Mutating a minibinder against bovine angiopoietin-related protein 7

The surface covered by the binder was made mostly of loops, on the fibrinogen C-terminal domain of angiopoietin-related protein 7 from Bos taurus. It offered exposed backbone, some hydrophobic side chains and several charged ones. The binder was a 73-residue minibinder with three helices.

Target sequence: QTSADAIYDCSSLYQKNYRISGVYKLPPDDFLGSPELEVFCDMETSGGGWTIIQRRKSGLVSFYRDWKQYKQGFGSIRGDFWLGNDHIHRLSRRPTRLRVEMQDWEGNMRYAEYSHFVLGNELNSYRLFLGNYSGDVGNDALIYHNNTAFSTKDKDNDNCLDKCAQLRKGGYWYNCCTDSNLNGVYYRLGEHNKHLDGITWYGWHGSSYSLKRVEMKIRPED

Starting binder sequence: LDDLFEEERDALPDAKENPRARLRGLGRARDRIAERLARLGDDGSADAARKRAILRQILEDIDEEIDNLEAAQ

Here is the predicted structure of the unmutated complex.
Amino acid sequence: QTSADAIYDCSSLYQKNYRISGVYKLPPDDFLGSPELEVFCDMETSGGGWTIIQRRKSGLVSFYRDWKQYKQGFGSIRGDFWLGNDHIHRLSRRPTRLRVEMQDWEGNMRYAEYSHFVLGNELNSYRLFLGNYSGDVGNDALIYHNNTAFSTKDKDNDNCLDKCAQLRKGGYWYNCCTDSNLNGVYYRLGEHNKHLDGITWYGWHGSSYSLKRVEMKIRPED
Amino acid sequence: LDDLFEEERDALPDAKENPRARLRGLGRARDRIAERLARLGDDGSADAARKRAILRQILEDIDEEIDNLEAAQ
């Protein structure tokens, strides 16, 4: 009964009857010698069991970070953070679904969901693999980024002559460059974005409106 | 306005590495933002009203993170 007793993500905690959203520690596991990992679990949204891999809500953490920081993670687990590409690869080694929750400055909530989410390893530049889109946010602004490598300001793996990570001020699966920019600059009050580097989802508010809140979260594929 | 907060944000220690230093830095940032808000006073211009709204939002976010870091201590 090893799978029923094993804890490896927030879904496994949910199955063991942990029903309170908050911070949990995942034990070490044998996959790549993975250490203990602190995660934030959402046990309430859409059936619970979501492991949060990214949050934007305060703008108090810079996301204009280098490759090592995106690999290892940064920020505040109860505030704004990136979990770390190695940890996201670990958590998606068995395919997951991805949910992206978004809020504008007028209180409207929207989401996008992907039936499949897998992040490649570092040798594969943490390449993004997505399944089918669903949601109410207006369009699929991640399909343009599907099957693209991750880039940061110091490691350019995009499909553009320009360095997209430096232009869009983040770390992301840049193409040439973005239809979404969830790790962009936190601009307040829905401000026009002079440099197109805000927290954006093109099909909702275009490229010049930076969102108030974003959460990216995963749980096992069903 | 955004320029000044960018410098203060970028100077904040990362909570993953040093949560106590981040707490102290947030306290100092809060004081500076509050002072800037006080200096705007009751200027009725649209520009001042926008700056006040941004500064108040920054103060709310700082207070929330301070609370979160203190709860984790």

All structures and effects on binding described here were computed, and none was measured. Each design was made from the incumbent, the best design up to that point, and compared with it. Mutations always refer to the binder, and they were carried forward only when a design became the incumbent.

The first design carried L26M in helix 2, where the leucine had only grazed target L60. Predicted binding was stronger, and this design became the incumbent. Methionine also made only marginal contact with L60, while binder R9 gained packing against target V61 and binder D14 lost its hydrogen bond to the target G75 backbone. These shifts did not clearly explain the gain.

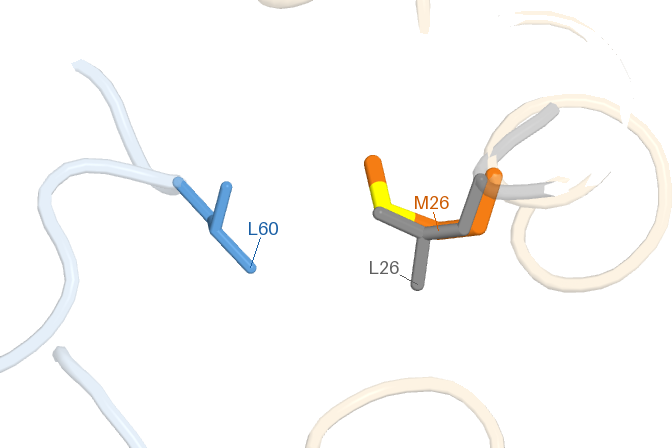
L26M beside target L60, with the old side chain gray, the new one orange and the target blue. In every panel, a dashed line is a polar contact in that particular model; the discussion ignores those that don't recur across predictions.

Next came E6A, R22F and R50K. E6 in helix 1 had no lasting target contact, R22 in helix 2 hydrogen-bonded to the target L60 backbone, and R50 in helix 3 brushed target L189. The modelled interface improved, and all three joined M26 in the incumbent. A6 stayed clear of the target, F22 lightly touched its L60 and V61, and K50 its L189 and E191. Binder D3 now met target Y187, and binder D14 regained its bond to G75. No single mutation could be credited.

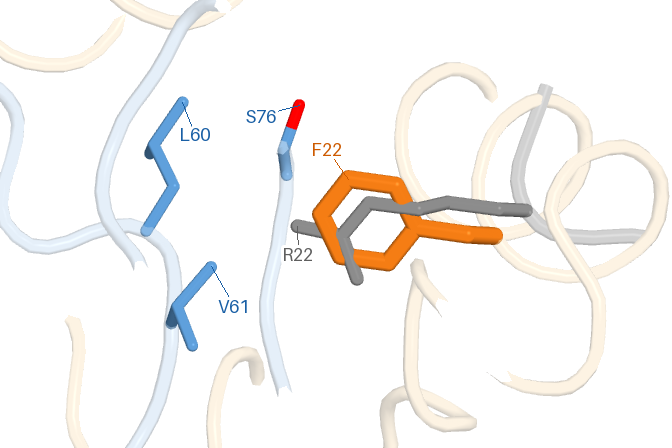
R22F with target L60, V61 and S76.

K16Y changed the loop after helix 1, where lysine packed against target F74 and hydrogen-bonded to the backbones of target Q72 and G75. Predicted affinity was lower. Tyrosine lay against target G73 and F74 and kept the main-chain bond to G75, but the bond to Q72 disappeared. Ring packing may have been a poor exchange for that polar contact.

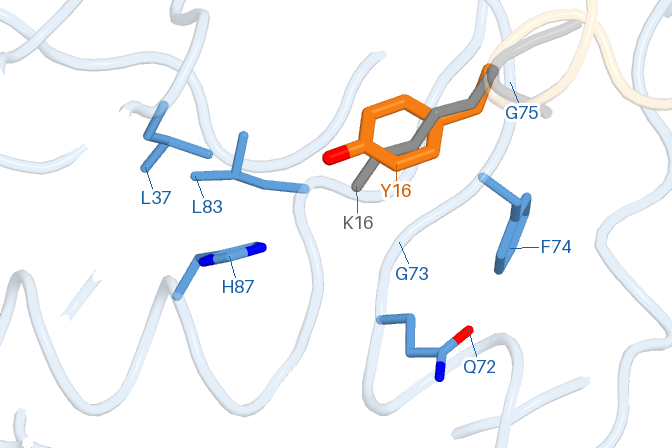
K16Y with target Q72, G73, F74 and G75.

L55A shortened a helix 3 residue that had no persistent contact with the target. The result was a much poorer predicted binder. Alanine made no contact either, yet binder D3 and A15 lost their packing on the target. The leucine may have supported the helical bundle and so positioned distant interface residues.

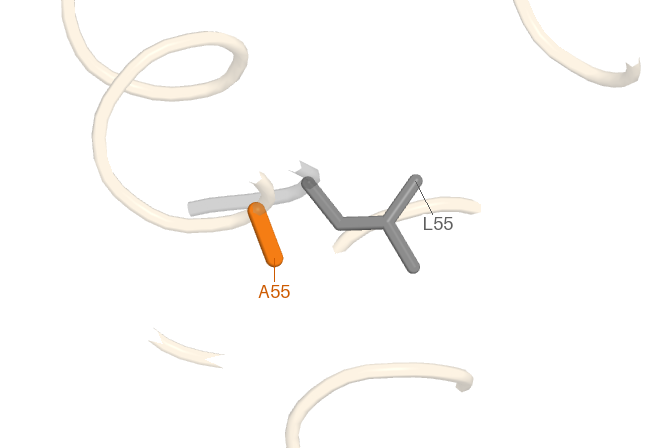
L55A, with no target residue near enough to draw.

K16S was paired with Q57D. K16 engaged target Q72, F74 and G75, while Q57 in helix 3 skimmed target W105, R188 and L189. Predicted binding was essentially unchanged, and the incumbent stayed. Serine kept only the main-chain bond to G75, whereas aspartate formed a salt bridge with R188. A loss at one site may have offset a gain at the other.

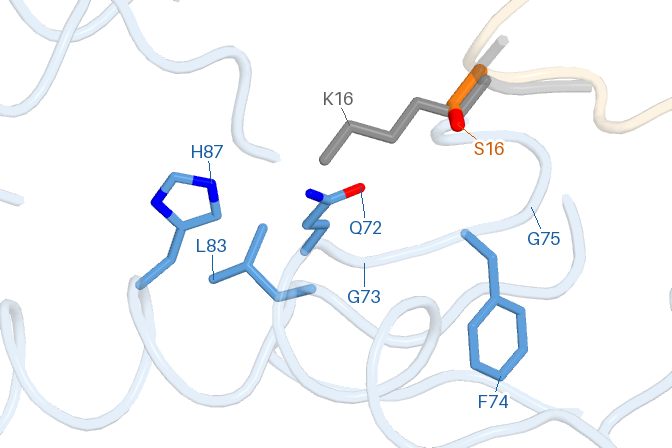
K16S with target Q72, F74 and G75.

Another design combined K16S, at the same loop contact, with I58A in helix 3, where isoleucine rested against target R188. The modelled interface deteriorated sharply. S16 retained target F74 and G75, and A58 still reached R188, but binder R9 and D14 lost hydrogen bonds to the target backbone. The milder result of the previous design cast suspicion on the lost bulk at position 58, although I58A was never tried alone.

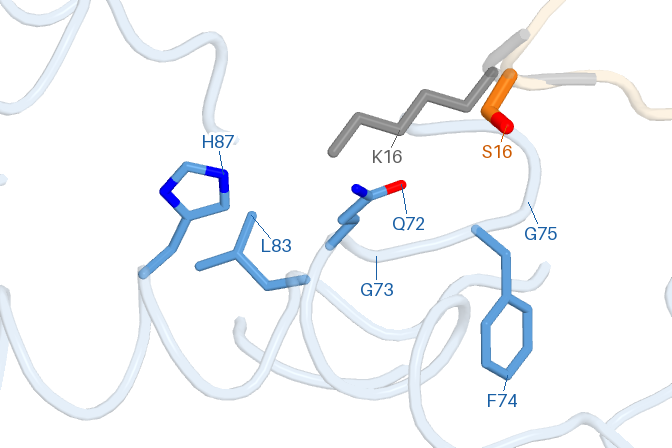
K16S, from the design with I58A, near target Q72, F74 and G75.

A15S added a hydroxyl to a loop alanine that lay against target G75 and S76. It was predicted to weaken binding. Serine touched only S76, and the neighboring binder K16 lost its main-chain bond to G75. The added group probably disturbed the close fit between the binder and target loops.

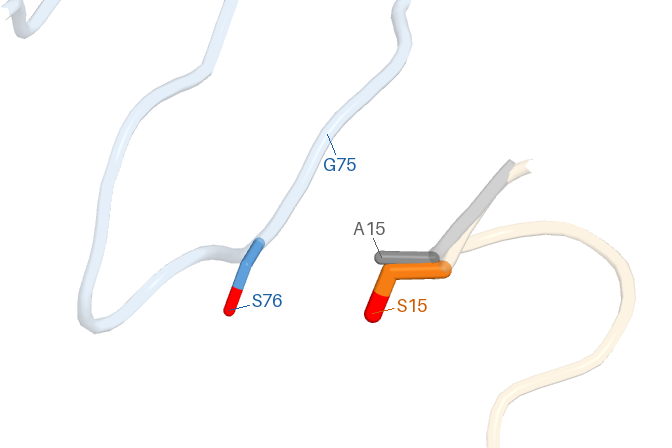
A15S with target G75 and S76.

F22V and I54W were made together. F22 had lightly touched target L60 and V61, and I54 in helix 3 sat against target R188 and L189. Predicted binding was far weaker. Valine had no lasting contact, tryptophan kept only L189, and binder R9 came away from target V61 and S62. Lost bulk at one position or added bulk at the other could have shifted the binder.

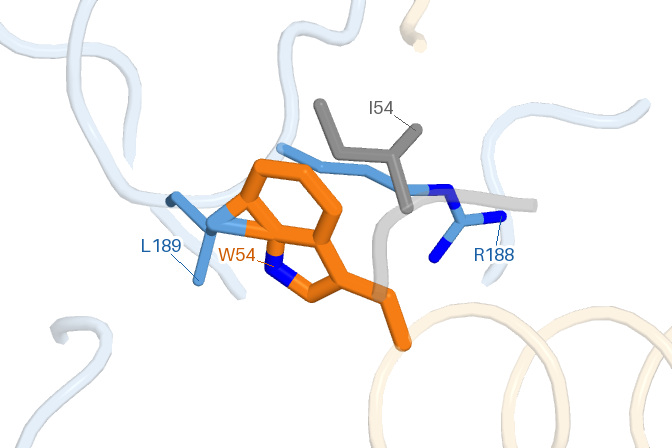
I54W with target R188 and L189.

R9W replaced a helix 1 arginine that hydrogen-bonded to the target G59 backbone and ran along target L60, V61 and S62. Predicted affinity was far lower. Tryptophan kept only L60, from which binder F5 and D61 both came away. A rigid ring seemed unable to follow this loop as a flexible, polar side chain could.

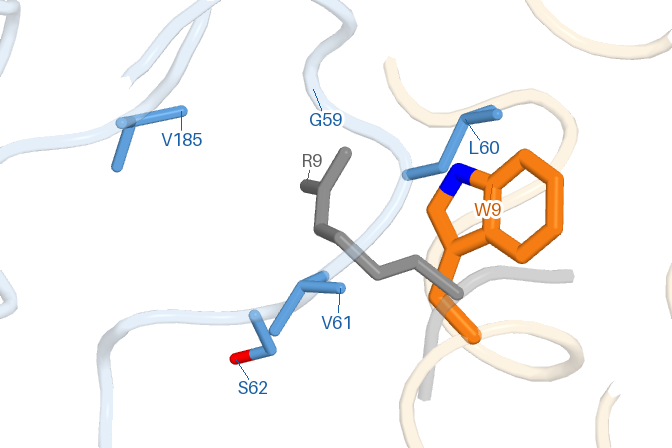
R9W with target G59, L60, V61 and S62.

Near the binder's N-terminus, D3I altered a residue that leaned on target Y187. This design was a poorer predicted binder. Isoleucine found no stable partner, although binder L1 took up contact with Y187. The terminus apparently rearranged, so the added hydrophobic side chain bought no packing of its own.

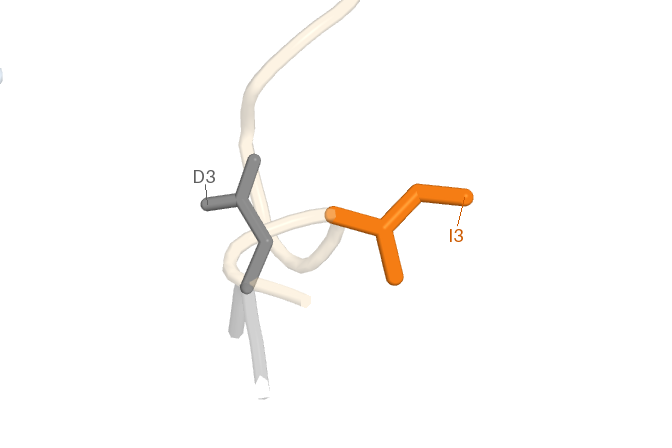
D3I, with the old binder laid onto the new pose and no target residue close enough to draw.

D14Q removed the charge from a loop residue that formed a salt bridge with target R65, touched target F74 and hydrogen-bonded to the target G75 backbone. Predicted binding was much weaker. Glutamine managed only a hydrogen bond to R65, and binder A15 and K16 also lost contacts. The carboxylate probably anchored this whole stretch of the binder loop.

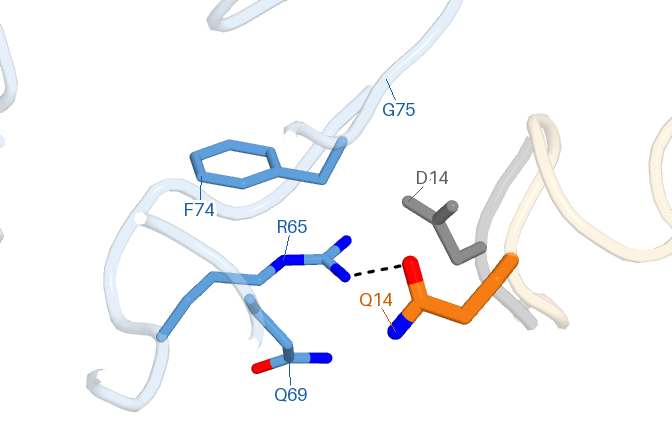
D14Q with target R65, F74 and G75.

D2H came with I62F. The N-terminal D2 had rested on target Y187 and H192, and I62 in helix 3 on target L60. The modelled interface deteriorated greatly. Histidine lay against target V185 and Y187, and phenylalanine still met L60, but binder R9 lost its contacts with target G59 and V61. The larger ring may have crowded the L60 loop, though the two mutations could not be separated.

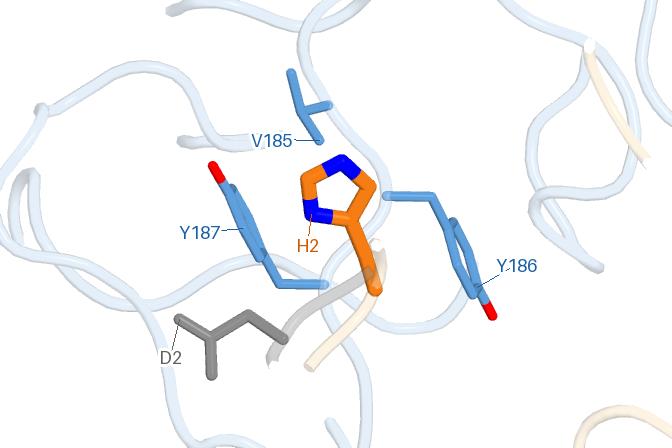
D2H near target V185, Y186 and Y187, with the old binder laid onto the new pose.

A15Y put an aromatic ring where alanine met target G75 and S76. Predicted affinity was lower. Tyrosine kept both contacts, but binder K16 lost target F74, and binder R9 lost target G59 and L60. As with serine, a side chain larger than alanine seemed to fit only at the expense of other contacts.

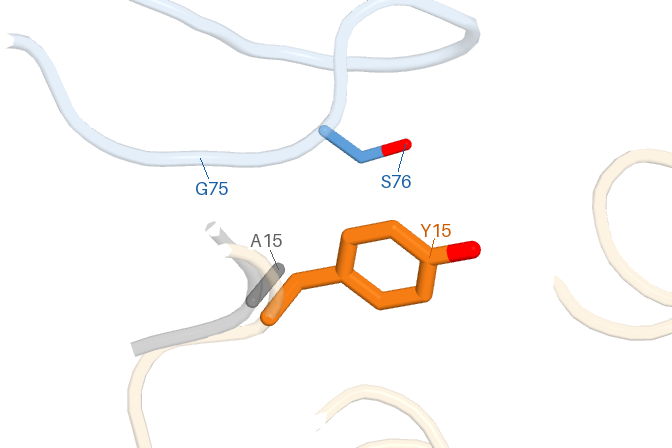
A15Y with target G75 and S76.

F5V, K16H and Q57V changed three regions at once. F5, just before helix 1, packed against target L60, K16 held target Q72, F74 and G75, and Q57 skimmed target W105, R188 and L189. This was a far poorer predicted binder. It could not be placed reliably on the target, so there were no contacts from which to assign a cause.

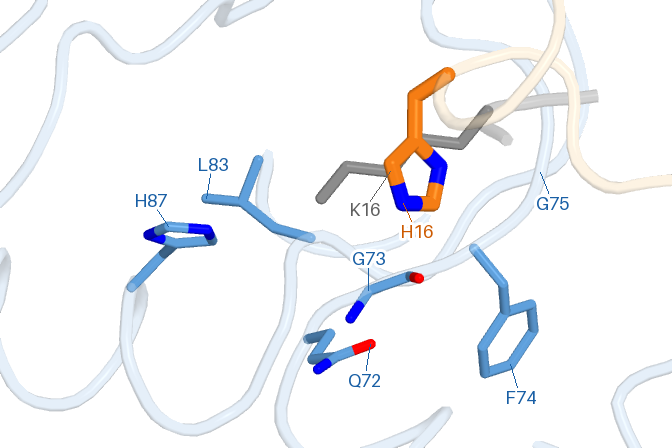
K16H with target Q72, F74 and G75.

R9Q and A11S in helix 1 were combined with F22Y. R9 followed the target loop from G59 to S62, A11 had no lasting contact, and F22 grazed target L60 and V61. Predicted affinity was about the same, and the incumbent was kept. Glutamine hydrogen-bonded to the backbones of G59 and V61 and packed along V61 and S62, serine stayed free, and tyrosine rested on V61. Backbone hydrogen bonding thus seemed to matter more than charge at position 9.

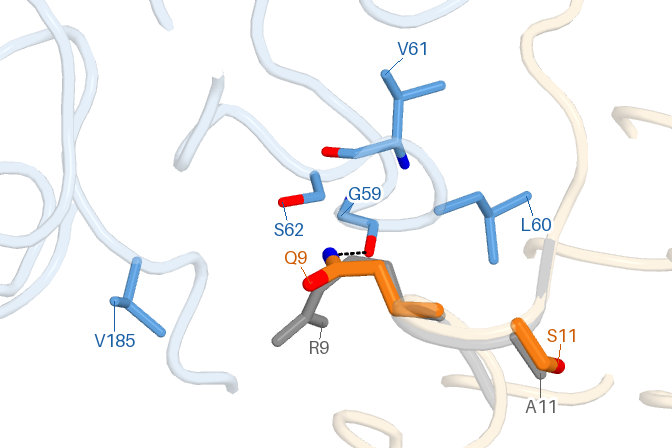
R9Q and A11S with target G59, L60, V61 and S62.

I62V and E65Q altered two helix 3 residues that both lay against target L60, with E65 also hydrogen-bonding to target S76. The pair was predicted to weaken binding. Both new residues kept those contacts, but binder D61 lost L60 and binder N68 lost target R78. Looser packing or the missing charge might have contributed, but the contacts gave no clear explanation.

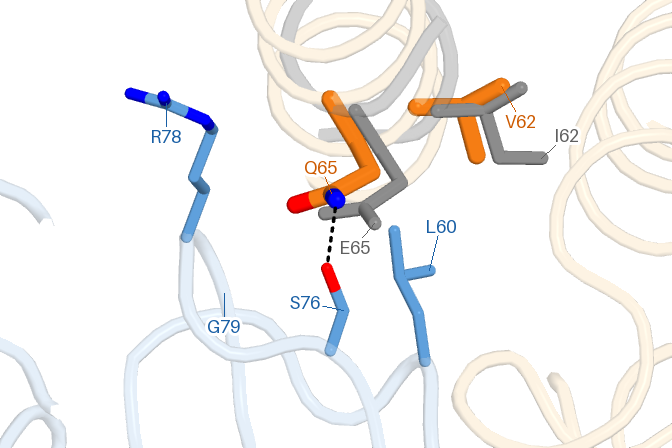
E65Q and I62V with target L60, S76 and R78.

F22V, M26I and D61S all lay around target L60. F22 brushed it and V61, M26 now packed against it, and D61 in helix 3 touched it and target S58 while forming a salt bridge with target R188. Predicted binding was much weaker. Neither V22 nor I26 held a target contact, S61 hydrogen-bonded to R188 and the S58 backbone, and binder D14 lost its salt bridge with target R65. Losing two charge pairs along with hydrophobic cover probably outweighed the new hydrogen bonds.

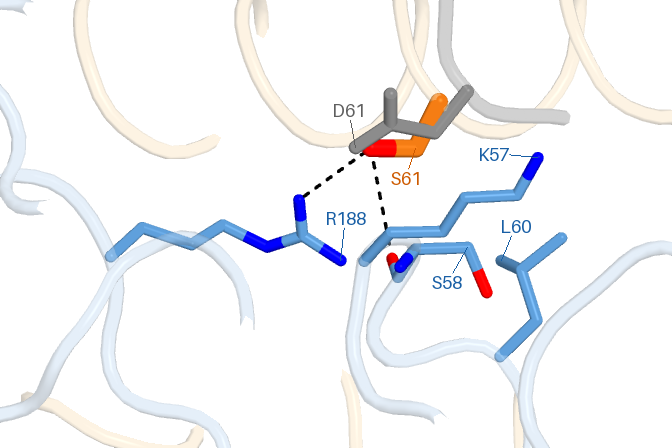
D61S with target K57, S58, L60 and R188.

A53Q and Q57D sat one turn apart in helix 3. A53 had only just reached target L189, and Q57 skimmed target W105, R188 and L189. The modelled interface improved slightly, and this design became the incumbent. Glutamine packed against L189, while aspartate only grazed R188 and L189, without its earlier salt bridge. The longer side chain at position 53 may have helped, but it was never tested alone.

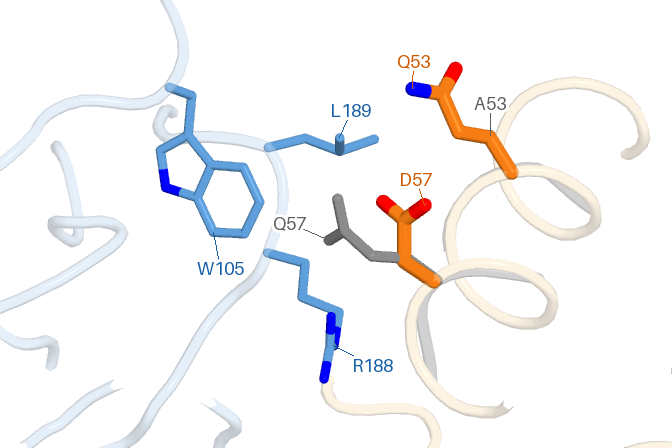
Q57D and A53Q with target W105, R188 and L189.

D14E, K16T and E65L were made on that new incumbent. D14 engaged target R65, F74 and G75, K16 held target Q72, F74 and G75, and E65 met target L60 and S76. Predicted affinity was lower. Glutamate preserved all the contacts of D14, but threonine kept only F74 and leucine only L60. The hydrogen bonds lost at positions 16 and 65 were a plausible cause.

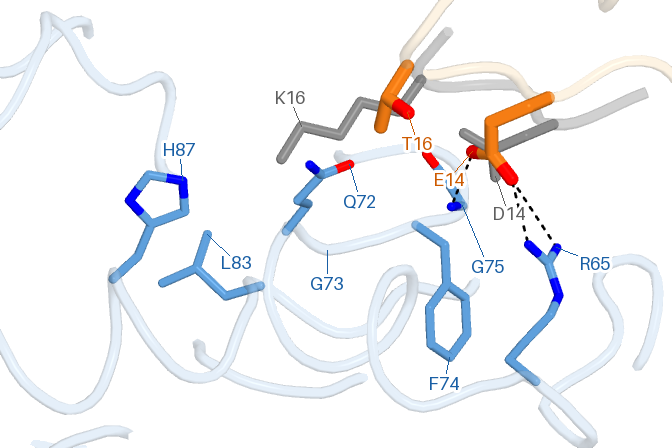
K16T and D14E with target R65, Q72, F74 and G75.

The best design overall carried E6A, R22F, L26M, R50K, A53Q and Q57D. It was a far better predicted binder than the starting design, and its interface was modelled with confidence.

Final binder sequence: LDDLFAEERDALPDAKENPRAFLRGMGRARDRIAERLARLGDDGSADAAKKRQILRDILEDIDEEIDNLEAAQ

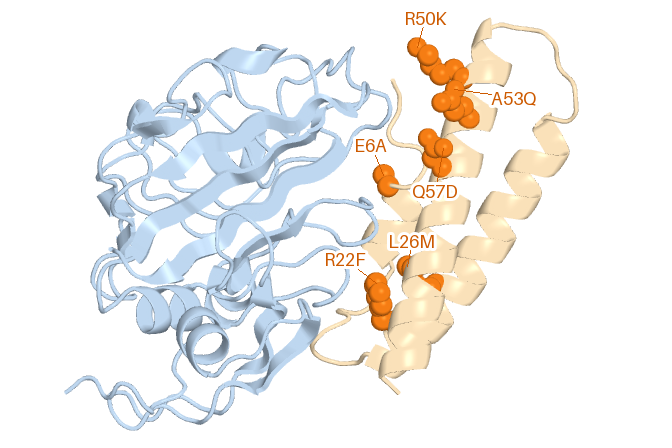
The whole final complex, with the target pale blue, the binder pale orange and the side chains that differ from the start as orange spheres.

The predictions favored a binder that surrounded target L60 with hydrophobic side chains, here F5, M26 and I62, with an aromatic residue nearby at position 22. Binder position 9 needed a flexible polar side chain able to hydrogen-bond to that loop's backbone. In the binder loop, they favored an acid at 14 facing target R65, alanine at 15 against target G75 and S76, and lysine at 16 reaching target Q72. Along helix 3, I54 and I58 supplied packing against the target's R188 and L189 patch, with K50 and Q53 also on L189. The acids D61, E64 and E65 met target R188, K57 and S76, respectively.

The predictions disfavored bulky rings at binder positions 9, 15 and 16, isoleucine at 3, loss of the charge at 14, and shortening L55 even though it lay off the interface. Designs that enlarged I54 or I62, trimmed I58 or I62, or neutralized D61 or E65 were also poorer predicted binders, although each carried other mutations and so gave less certain guidance.